Researcher: What makes this site hard to bind? The target is the DUF4440 domain-containing protein from Vulcanimicrobium alpinum, perhaps one domain of it, and the binder is a nanobody.

Modeller: The site mixes chemistries at close quarters. A helix offers greasy Ala18 and Leu21 beside acidic Glu22. A turn follows with Gly23 and Asp24, then Arg25, Ala26 and Arg27. Alongside runs a strand, Lys63 to Glu66, whose backbone can pair with a binder loop. A binder must satisfy charges of both signs while covering small oily patches. Everything here, structures and binding outcomes alike, is computed and not measured, however plausible it looks.

Researcher: Here are the sequences, each numbered sequentially along its own chain.

Target: MTTADAEHVEATVRALYAAFLEGDRARADALIADGFTFTSPYDDRIDRAAYFERCFPHGDRFKVFEIERVAVVRDDAFVSYRAALVDATTFSNADFVEVRGGRIQSAQVYFGASYRKGRFVPLPGT

Starting nanobody: QVQLVESGGGLVQAGGSLRLSCAASGYIDDIFRMGWFRQAPGKEREGVAAMWLSNDYTLYADSVKGRFTISRDKGKNTVYLQMDSLKPEDTATYYCAARTRKDYTIGAYQWGQGTQVTVSS

Structure prediction before any mutation:
Amino acid sequence: MTTADAEHVEATVRALYAAFLEGDRARADALIADGFTFTSPYDDRIDRAAYFERCFPHGDRFKVFEIERVAVVRDDAFVSYRAALVDATTFSNADFVEVRGGRIQSAQVYFGASYRKGRFVPLPGT
Amino acid sequence: QVQLVESGGGLVQAGGSLRLSCAASGYIDDIFRMGWFRQAPGKEREGVAAMWLSNDYTLYADSVKGRFTISRDKGKNTVYLQMDSLKPEDTATYYCAARTRKDYTIGAYQWGQGTQVTVSS
């Protein structure tokens, strides 16, 4: 893998987060593959259509989404980020993202614990 | 901070047309989405139309699809709402709205003062 290839993987991954946060469906559509799958504690390998129905709209809940690190390994990325929701919930997550041919093939979200005013809260409902 | 100024409201008969304008000024570089909301007496404010400024992607409320068109001037931070085939049910105060993103921080909605649209039967 070249440095330019790793930079393209990172840029593609960062662009998806930007589209998610802005609610830009058209931009997100252009970034993900036809066979895209999404996995989280709530969603087990859901397809592209289900992602846009159930997950993508949640971007409007975010006040802060600070990417802390992107580690690229071949065509894949591990991403750590800190988030704050409009309801003052905060959490840190890690994502594993696969990129193929300049498009995102899959994303898997590993939830960290959530806090509000420094106190643990249960995972948000779906 | 963003300032939004609406214009173009007024009184029109059913079946008529109006064109609303919204000019954005101030710290406008971070605006990613502009749009229109409306609020009728006794009702909650509802979204009408939205446009993402980077790619001109648009969304409309079902109640206005095919009748209303959001557009903008290239190179300007002015959006328009062309309202055709107006109905008495479209009577409301129309608000321009903008959302900003700076890096990974998402701003609250910025609102204009509103412009009245009244559709008579």

Modeller: In the starting model, CDR1 and CDR2 cover Glu22 through Ala26, while CDR3 lies along the helix and pairs with the strand.

Researcher: The first variant makes two CDR3 replacements, Y104E and I106E. Tyr104 lies against the target's Leu21, Phe65 and Ile67, and Ile106 against its Leu21 and Lys63; both also pair backbone to backbone with the strand. Will Y104E plus I106E let the binder engage the target more strongly?

Modeller: No, far less strongly, by prediction. The model finds no dependable placement for either glutamate. Probably two charged side chains are a poor exchange for oily ones beside Leu21, though the pair can't be split here. The start remains the current lead.

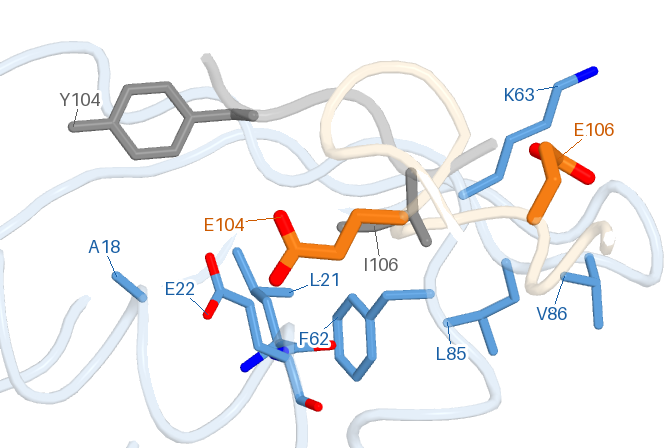
Y104E and I106E near the target's Ala18, Leu21, Glu22, Phe62 and Lys63, with old side chains gray, new ones orange and target residues blue. Here and below, any dashes link polar atoms that lie close in one sampled model; the text counts only contacts that most of the models share.

Researcher: Next is F32L in CDR1. Phe32 rests on the target's Glu22. Which better describes this variant: a stronger binder than the current lead, or a weaker one?

Modeller: A weaker one, and the predicted drop is large. Leu32 has no trustworthy position in the model. Leucine is oily too, so the likely loss is the flat aromatic ring. The lead is unchanged.

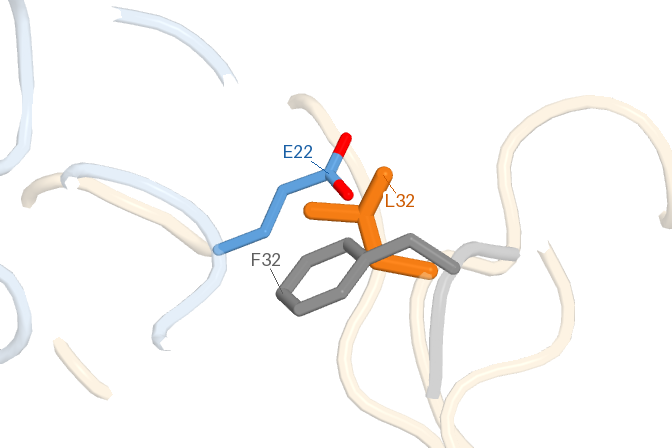
F32L beside the target's Glu22, laid onto the earlier pose.

Researcher: Now N55I in CDR2, where Asn55 hydrogen-bonds to the target's Asp24. Sort it into one of three bins: stronger binder, weaker binder, or no change.

Modeller: Weaker binder, by a wide predicted margin. No reliable contacts can be read for Ile55. Its side chain can't hydrogen-bond, which probably leaves Asp24 without a polar partner. Asn55 stays.

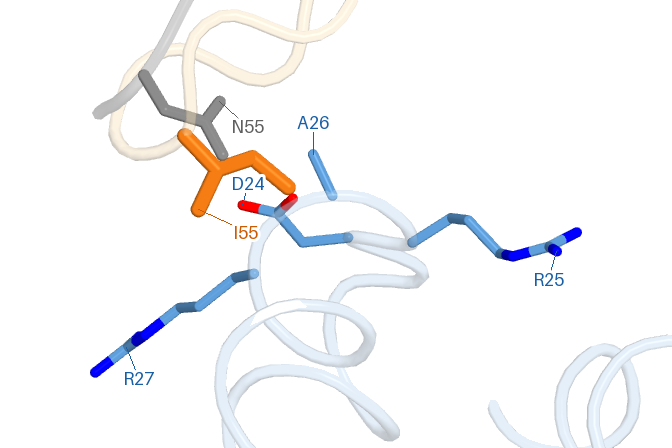
N55I near the target's Asp24, Arg25, Ala26 and Arg27, laid onto the earlier pose.

Researcher: The next variant combines F32M and R101L. Phe32 touches the target's Glu22; Arg101 in CDR3 lies along Ala18 and Glu22, forms a salt bridge with Glu22, and sits near the like-charged Arg27. Claim: this variant and the current lead bind the target about equally. True or false?

Modeller: False; the variant is predicted to bind much worse. Neither new side chain is placed with confidence. R101L removes the positive charge facing Glu22, a likely contributor, but F32M changes at the same time, so the blame stays shared. Neither is kept.

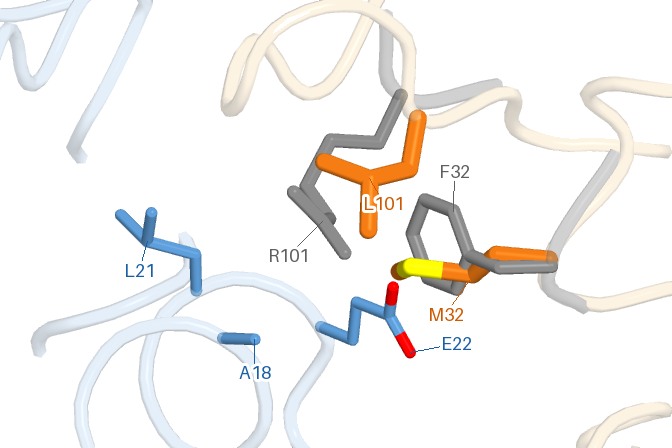
F32M and R101L around the target's Ala18, Leu21 and Glu22, laid onto the earlier pose.

Researcher: W52L and R99H come together next. Trp52 in CDR2 hydrogen-bonds through its side chain to the backbone of the target's Glu22 and covers Gly23 and Asp24. Arg99 in CDR3 only grazes Asp60. Will these replacements let the binder engage the target more strongly?

Modeller: No, far less strongly, the predictions say. The modelled interface is too uncertain to assign new contacts. Leucine is smaller than tryptophan and can't make its hydrogen bond, so W52L plausibly matters, but R99H isn't tested separately. The lead stands.

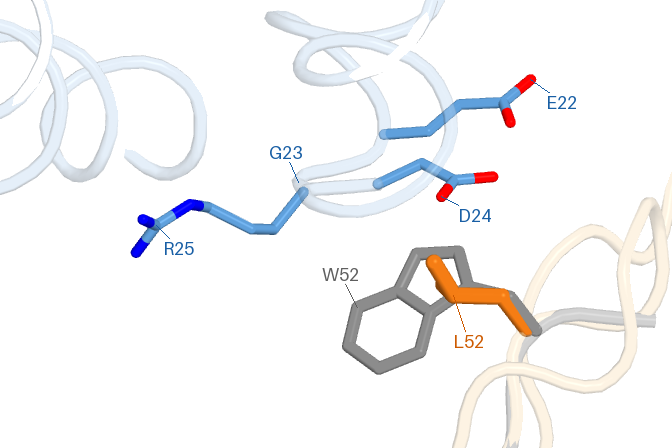
W52L at the target's Glu22, Gly23, Asp24 and Arg25, laid onto the earlier pose.

Researcher: Then a single CDR3 replacement, T105I. Thr105 makes only marginal contact with the target's Lys63 and Val64. Which describes the variant better: a stronger binder than the current lead, or a weaker one?

Modeller: A stronger binder, by prediction, so T105I is carried forward. Ile105 itself still makes only marginal contact. Its neighbours shift: Ile106 now also reaches the target's Phe62 and Val64, Tyr104 gives up Phe65 and Ile67, and Arg101 moves away from Arg27. Easing that like-charge contact may help, but this is an inference.

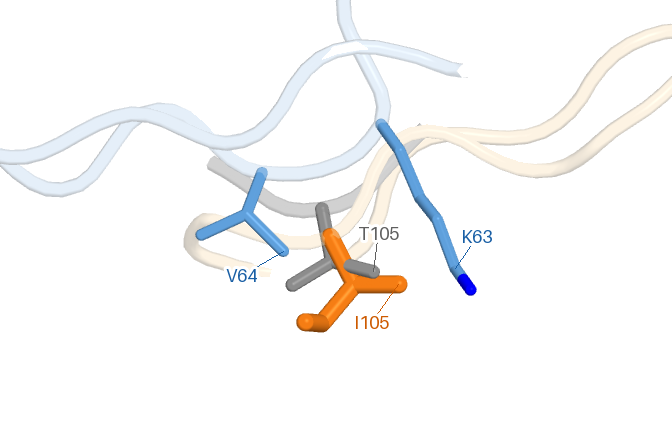
T105I beside the target's Lys63 and Val64.

Researcher: On that new lead, S54F and Y104N arrive together. Ser54 in CDR2 has slight contact with the target's Asp24. Tyr104 pairs by backbone with Phe65 and touches Glu66. Stronger binder, weaker binder, or no change?

Modeller: Stronger binder, as predicted, and both replacements are kept. Phe54 now lies against the target's Arg27. Asn104 keeps the backbone pairing and touches both Phe65 and Glu66. An aromatic ring beside an arginine is often favorable, which may be part of the gain, but the two changes aren't separated.

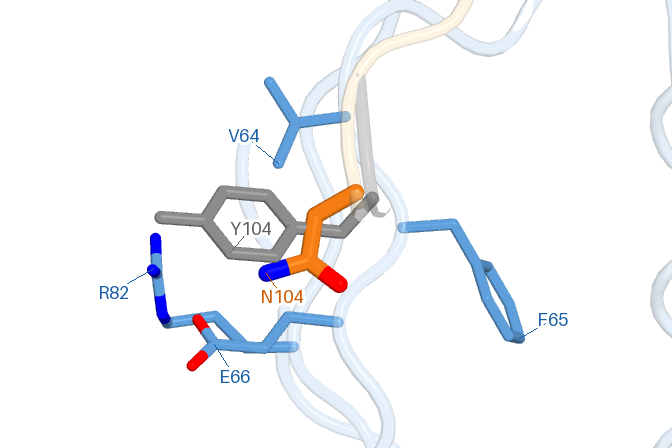
Y104N near the target's Val64, Phe65, Glu66 and Arg82.

Researcher: M34I in CDR1 and G107S in CDR3 follow. Neither Met34 nor Gly107 has a lasting contact with the target. Claim: the variant and the current lead bind about equally. True or false?

Modeller: False; the variant is predicted to bind better, and both replacements join the lead. Yet Ile34 and Ser107 don't touch the target either, and Ile106 even loses its contact with Leu21. The contacts don't explain this gain.

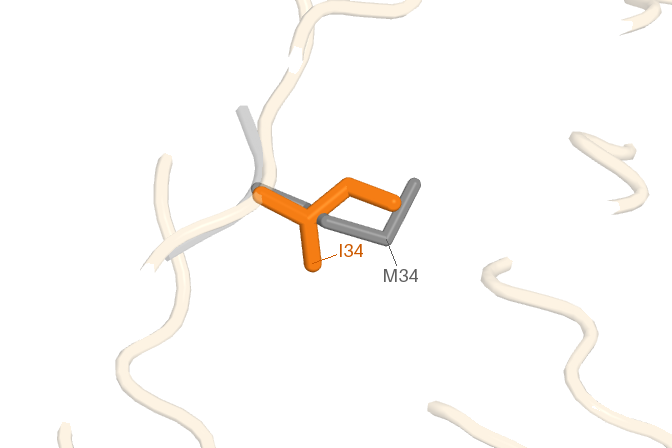
M34I in the binder, with no target residue close enough to be drawn.

Researcher: F32H and Y57N are next. Phe32 still rests on the target's Glu22, and Tyr57 in CDR2 covers Arg25 and Ala26. Will this pair let the binder engage the target more strongly?

Modeller: No, far less strongly, in the predictions. Neither His32 nor Asn57 gets a settled position. Asparagine has no ring to lay over Arg25 and Ala26, a reasonable suspect, though F32H may share the fault. Both original residues stay.

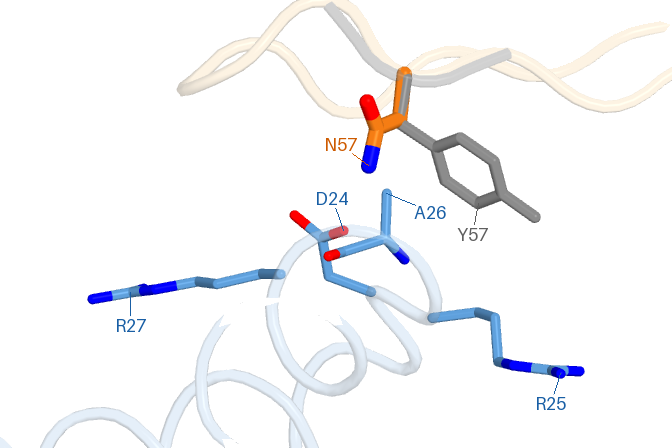
Y57N near the target's Asp24, Arg25, Ala26 and Arg27, laid onto the earlier pose.

Researcher: Consider N55D with I105V. Asn55 hydrogen-bonds to the target's Asp24, and Ile105 lightly touches Lys63. Is this variant a stronger binder than the current lead, or a weaker one?

Modeller: A weaker one, and by a lot, according to the model, which can't place either residue securely. Asp55 would put a negative charge next to the negative Asp24, so repulsion is the likelier cause; I105V is a small change, but it isn't cleared. The lead holds.

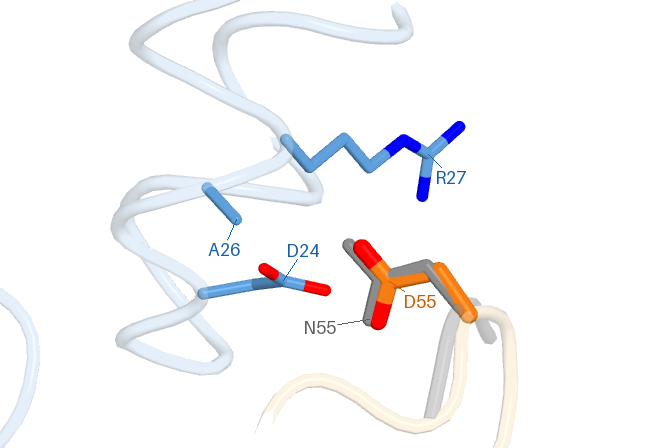
N55D facing the target's Asp24, Ala26 and Arg27, laid onto the earlier pose.

Researcher: Now W52Y and I106Y. Trp52 hydrogen-bonds to the backbone of the target's Glu22 and Gly23 and covers Gly23 and Asp24. Ile106 touches Phe62, Lys63 and Val64 and pairs by backbone with Lys63. Which bin: stronger, weaker, or no change?

Modeller: Weaker binder, with a large predicted loss and no firm contacts for either tyrosine. Tyrosine is smaller than tryptophan but bulkier than isoleucine, so a misfit is possible at either position. The variant can't say which. Trp52 and Ile106 remain.

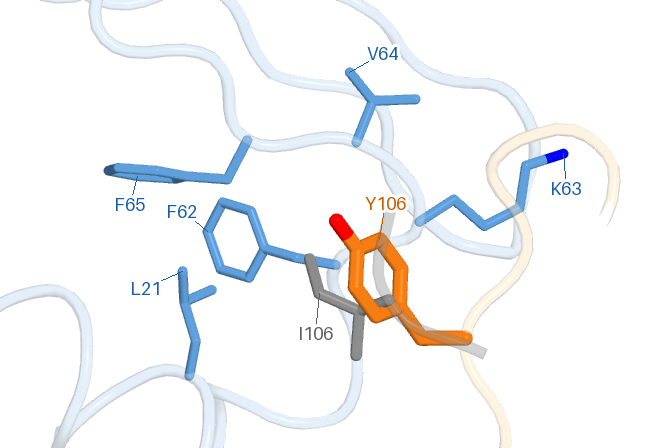
I106Y among the target's Leu21, Phe62, Lys63, Val64 and Phe65.

Researcher: R33L and Y57W come next. Arg33 in CDR1 hydrogen-bonds to the backbone of the target's Glu22 and forms a salt bridge with Asp60; Tyr57 covers Arg25 and Ala26. Claim: this variant and the current lead bind about equally. True or false?

Modeller: False; the variant is predicted to bind far worse, and its binding position is unclear. Leucine can offer neither the hydrogen bond nor the charge, which probably hurts. Y57W keeps an aromatic ring but adds bulk, and its share is unknown. Neither is adopted.

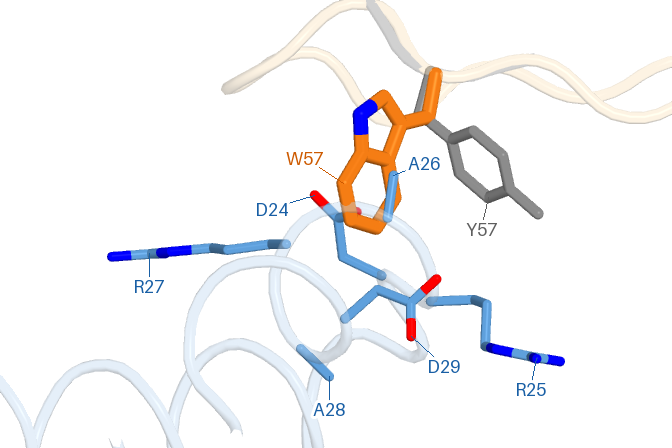
Y57W near the target's Asp24, Arg25, Ala26, Arg27, Ala28 and Asp29, laid onto the earlier pose.

Researcher: W52V and Y57D together, then. Trp52 holds the backbone of the target's Glu22 and Gly23 and covers Gly23 and Asp24, with Tyr57 on Arg25 and Ala26. Will the binder engage the target more strongly?

Modeller: No, much less strongly, by prediction, with no credible placement for Val52 or Asp57. Both aromatic rings disappear at once, so lost contact area is a fair inference, not divisible between them. The lead is unaltered.

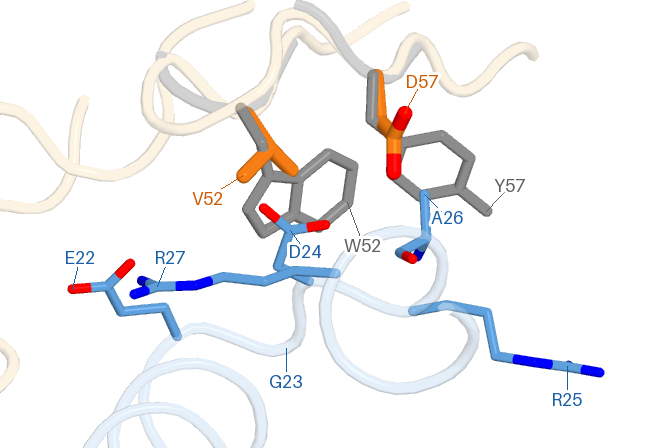
W52V and Y57D over the target's Glu22, Gly23, Asp24, Arg25, Ala26 and Arg27, laid onto the earlier pose.

Researcher: F54Y and N104E return to two positions already changed. Phe54 lies against the target's Arg27; Asn104 touches Phe65 and Glu66 and pairs by backbone with Phe65. A stronger binder than the current lead, or a weaker one?

Modeller: Neither; the predicted binding is about equivalent, so the lead isn't replaced. Tyr54 stays against Arg27. Glu104 keeps the backbone pairing and touches Val64 and Glu66. Retaining the ring at 54 may account for some of this tolerance.

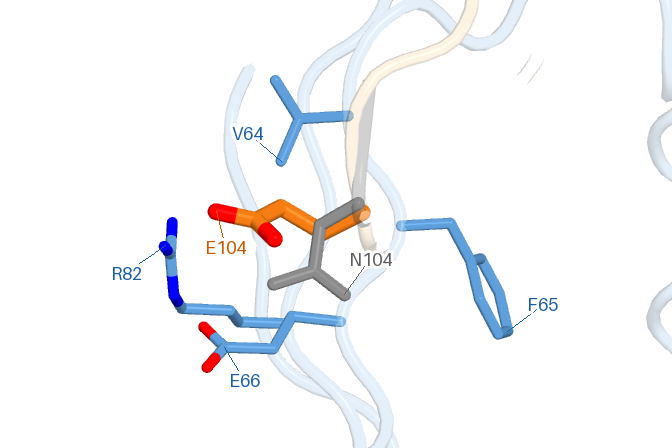
N104E near the target's Val64, Phe65, Glu66 and Arg82.

Researcher: And R101I alone. Arg101 lies along the target's Ala18, Leu21 and Glu22, with a salt bridge to Glu22. Stronger binder, weaker binder, or no change?

Modeller: Weaker binder, by a large predicted margin; Ile101 has no dependable pose. Isoleucine could still touch oily neighbours, but it can't answer Glu22's charge, the probable reason. Arg101 stays.

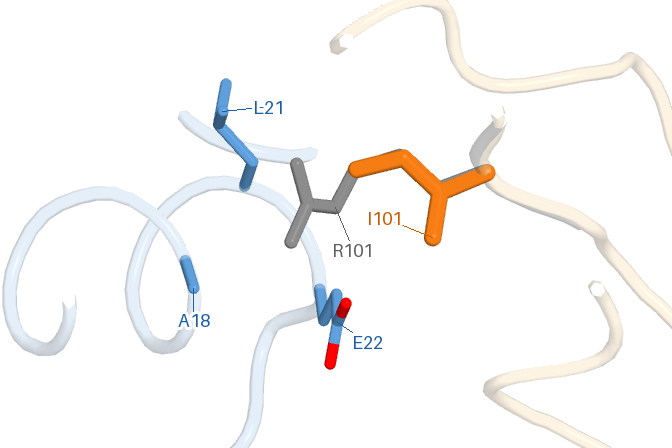
R101I near the target's Ala18, Leu21 and Glu22, laid onto the earlier pose.

Researcher: So which design finishes best?

Modeller: The one carrying T105I, S54F, Y104N, M34I and G107S. It is predicted to bind far better than the start, with a confidently modelled interface.

Final nanobody: QVQLVESGGGLVQAGGSLRLSCAASGYIDDIFRIGWFRQAPGKEREGVAAMWLFNDYTLYADSVKGRFTISRDKGKNTVYLQMDSLKPEDTATYYCAARTRKDNIISAYQWGQGTQVTVSS

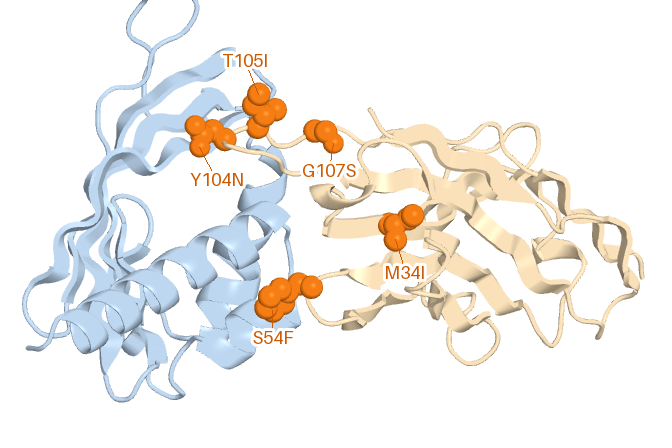
The whole final complex, with the target pale blue, the binder pale orange and the side chains that differ from the start as orange spheres.

Researcher: What does this target want from a binder?

Modeller: The predictions favor a positive charge at 101 to meet the target's Glu22, since isoleucine alone fails there. They favor phenylalanine at 32, where leucine alone fails, and asparagine at 55 for Asp24, where isoleucine alone fails. Aspartate at 55 also does badly, but only alongside I105V.

Other advice is softer because the replacements came in pairs. Keep Trp52 over the Gly23–Asp24 turn and Tyr57 over Arg25 and Ala26; every variant changing either is far weaker. Keep Arg33, which reaches Glu22 and Asp60. Arg99 also forms a salt bridge with Asp60 in the final model, so it seems worth holding. An aromatic residue at 54 suits Arg27.

Along the strand, keep isoleucine at 106; glutamate and tyrosine both appear in failed pairs. Position 104 is more forgiving: asparagine and glutamate are each tolerated in the later designs, where the backbone pairing persists. Isoleucine at 105 is favored over threonine. And M34I with G107S is a reminder that a predicted gain can come without any new contact to explain it.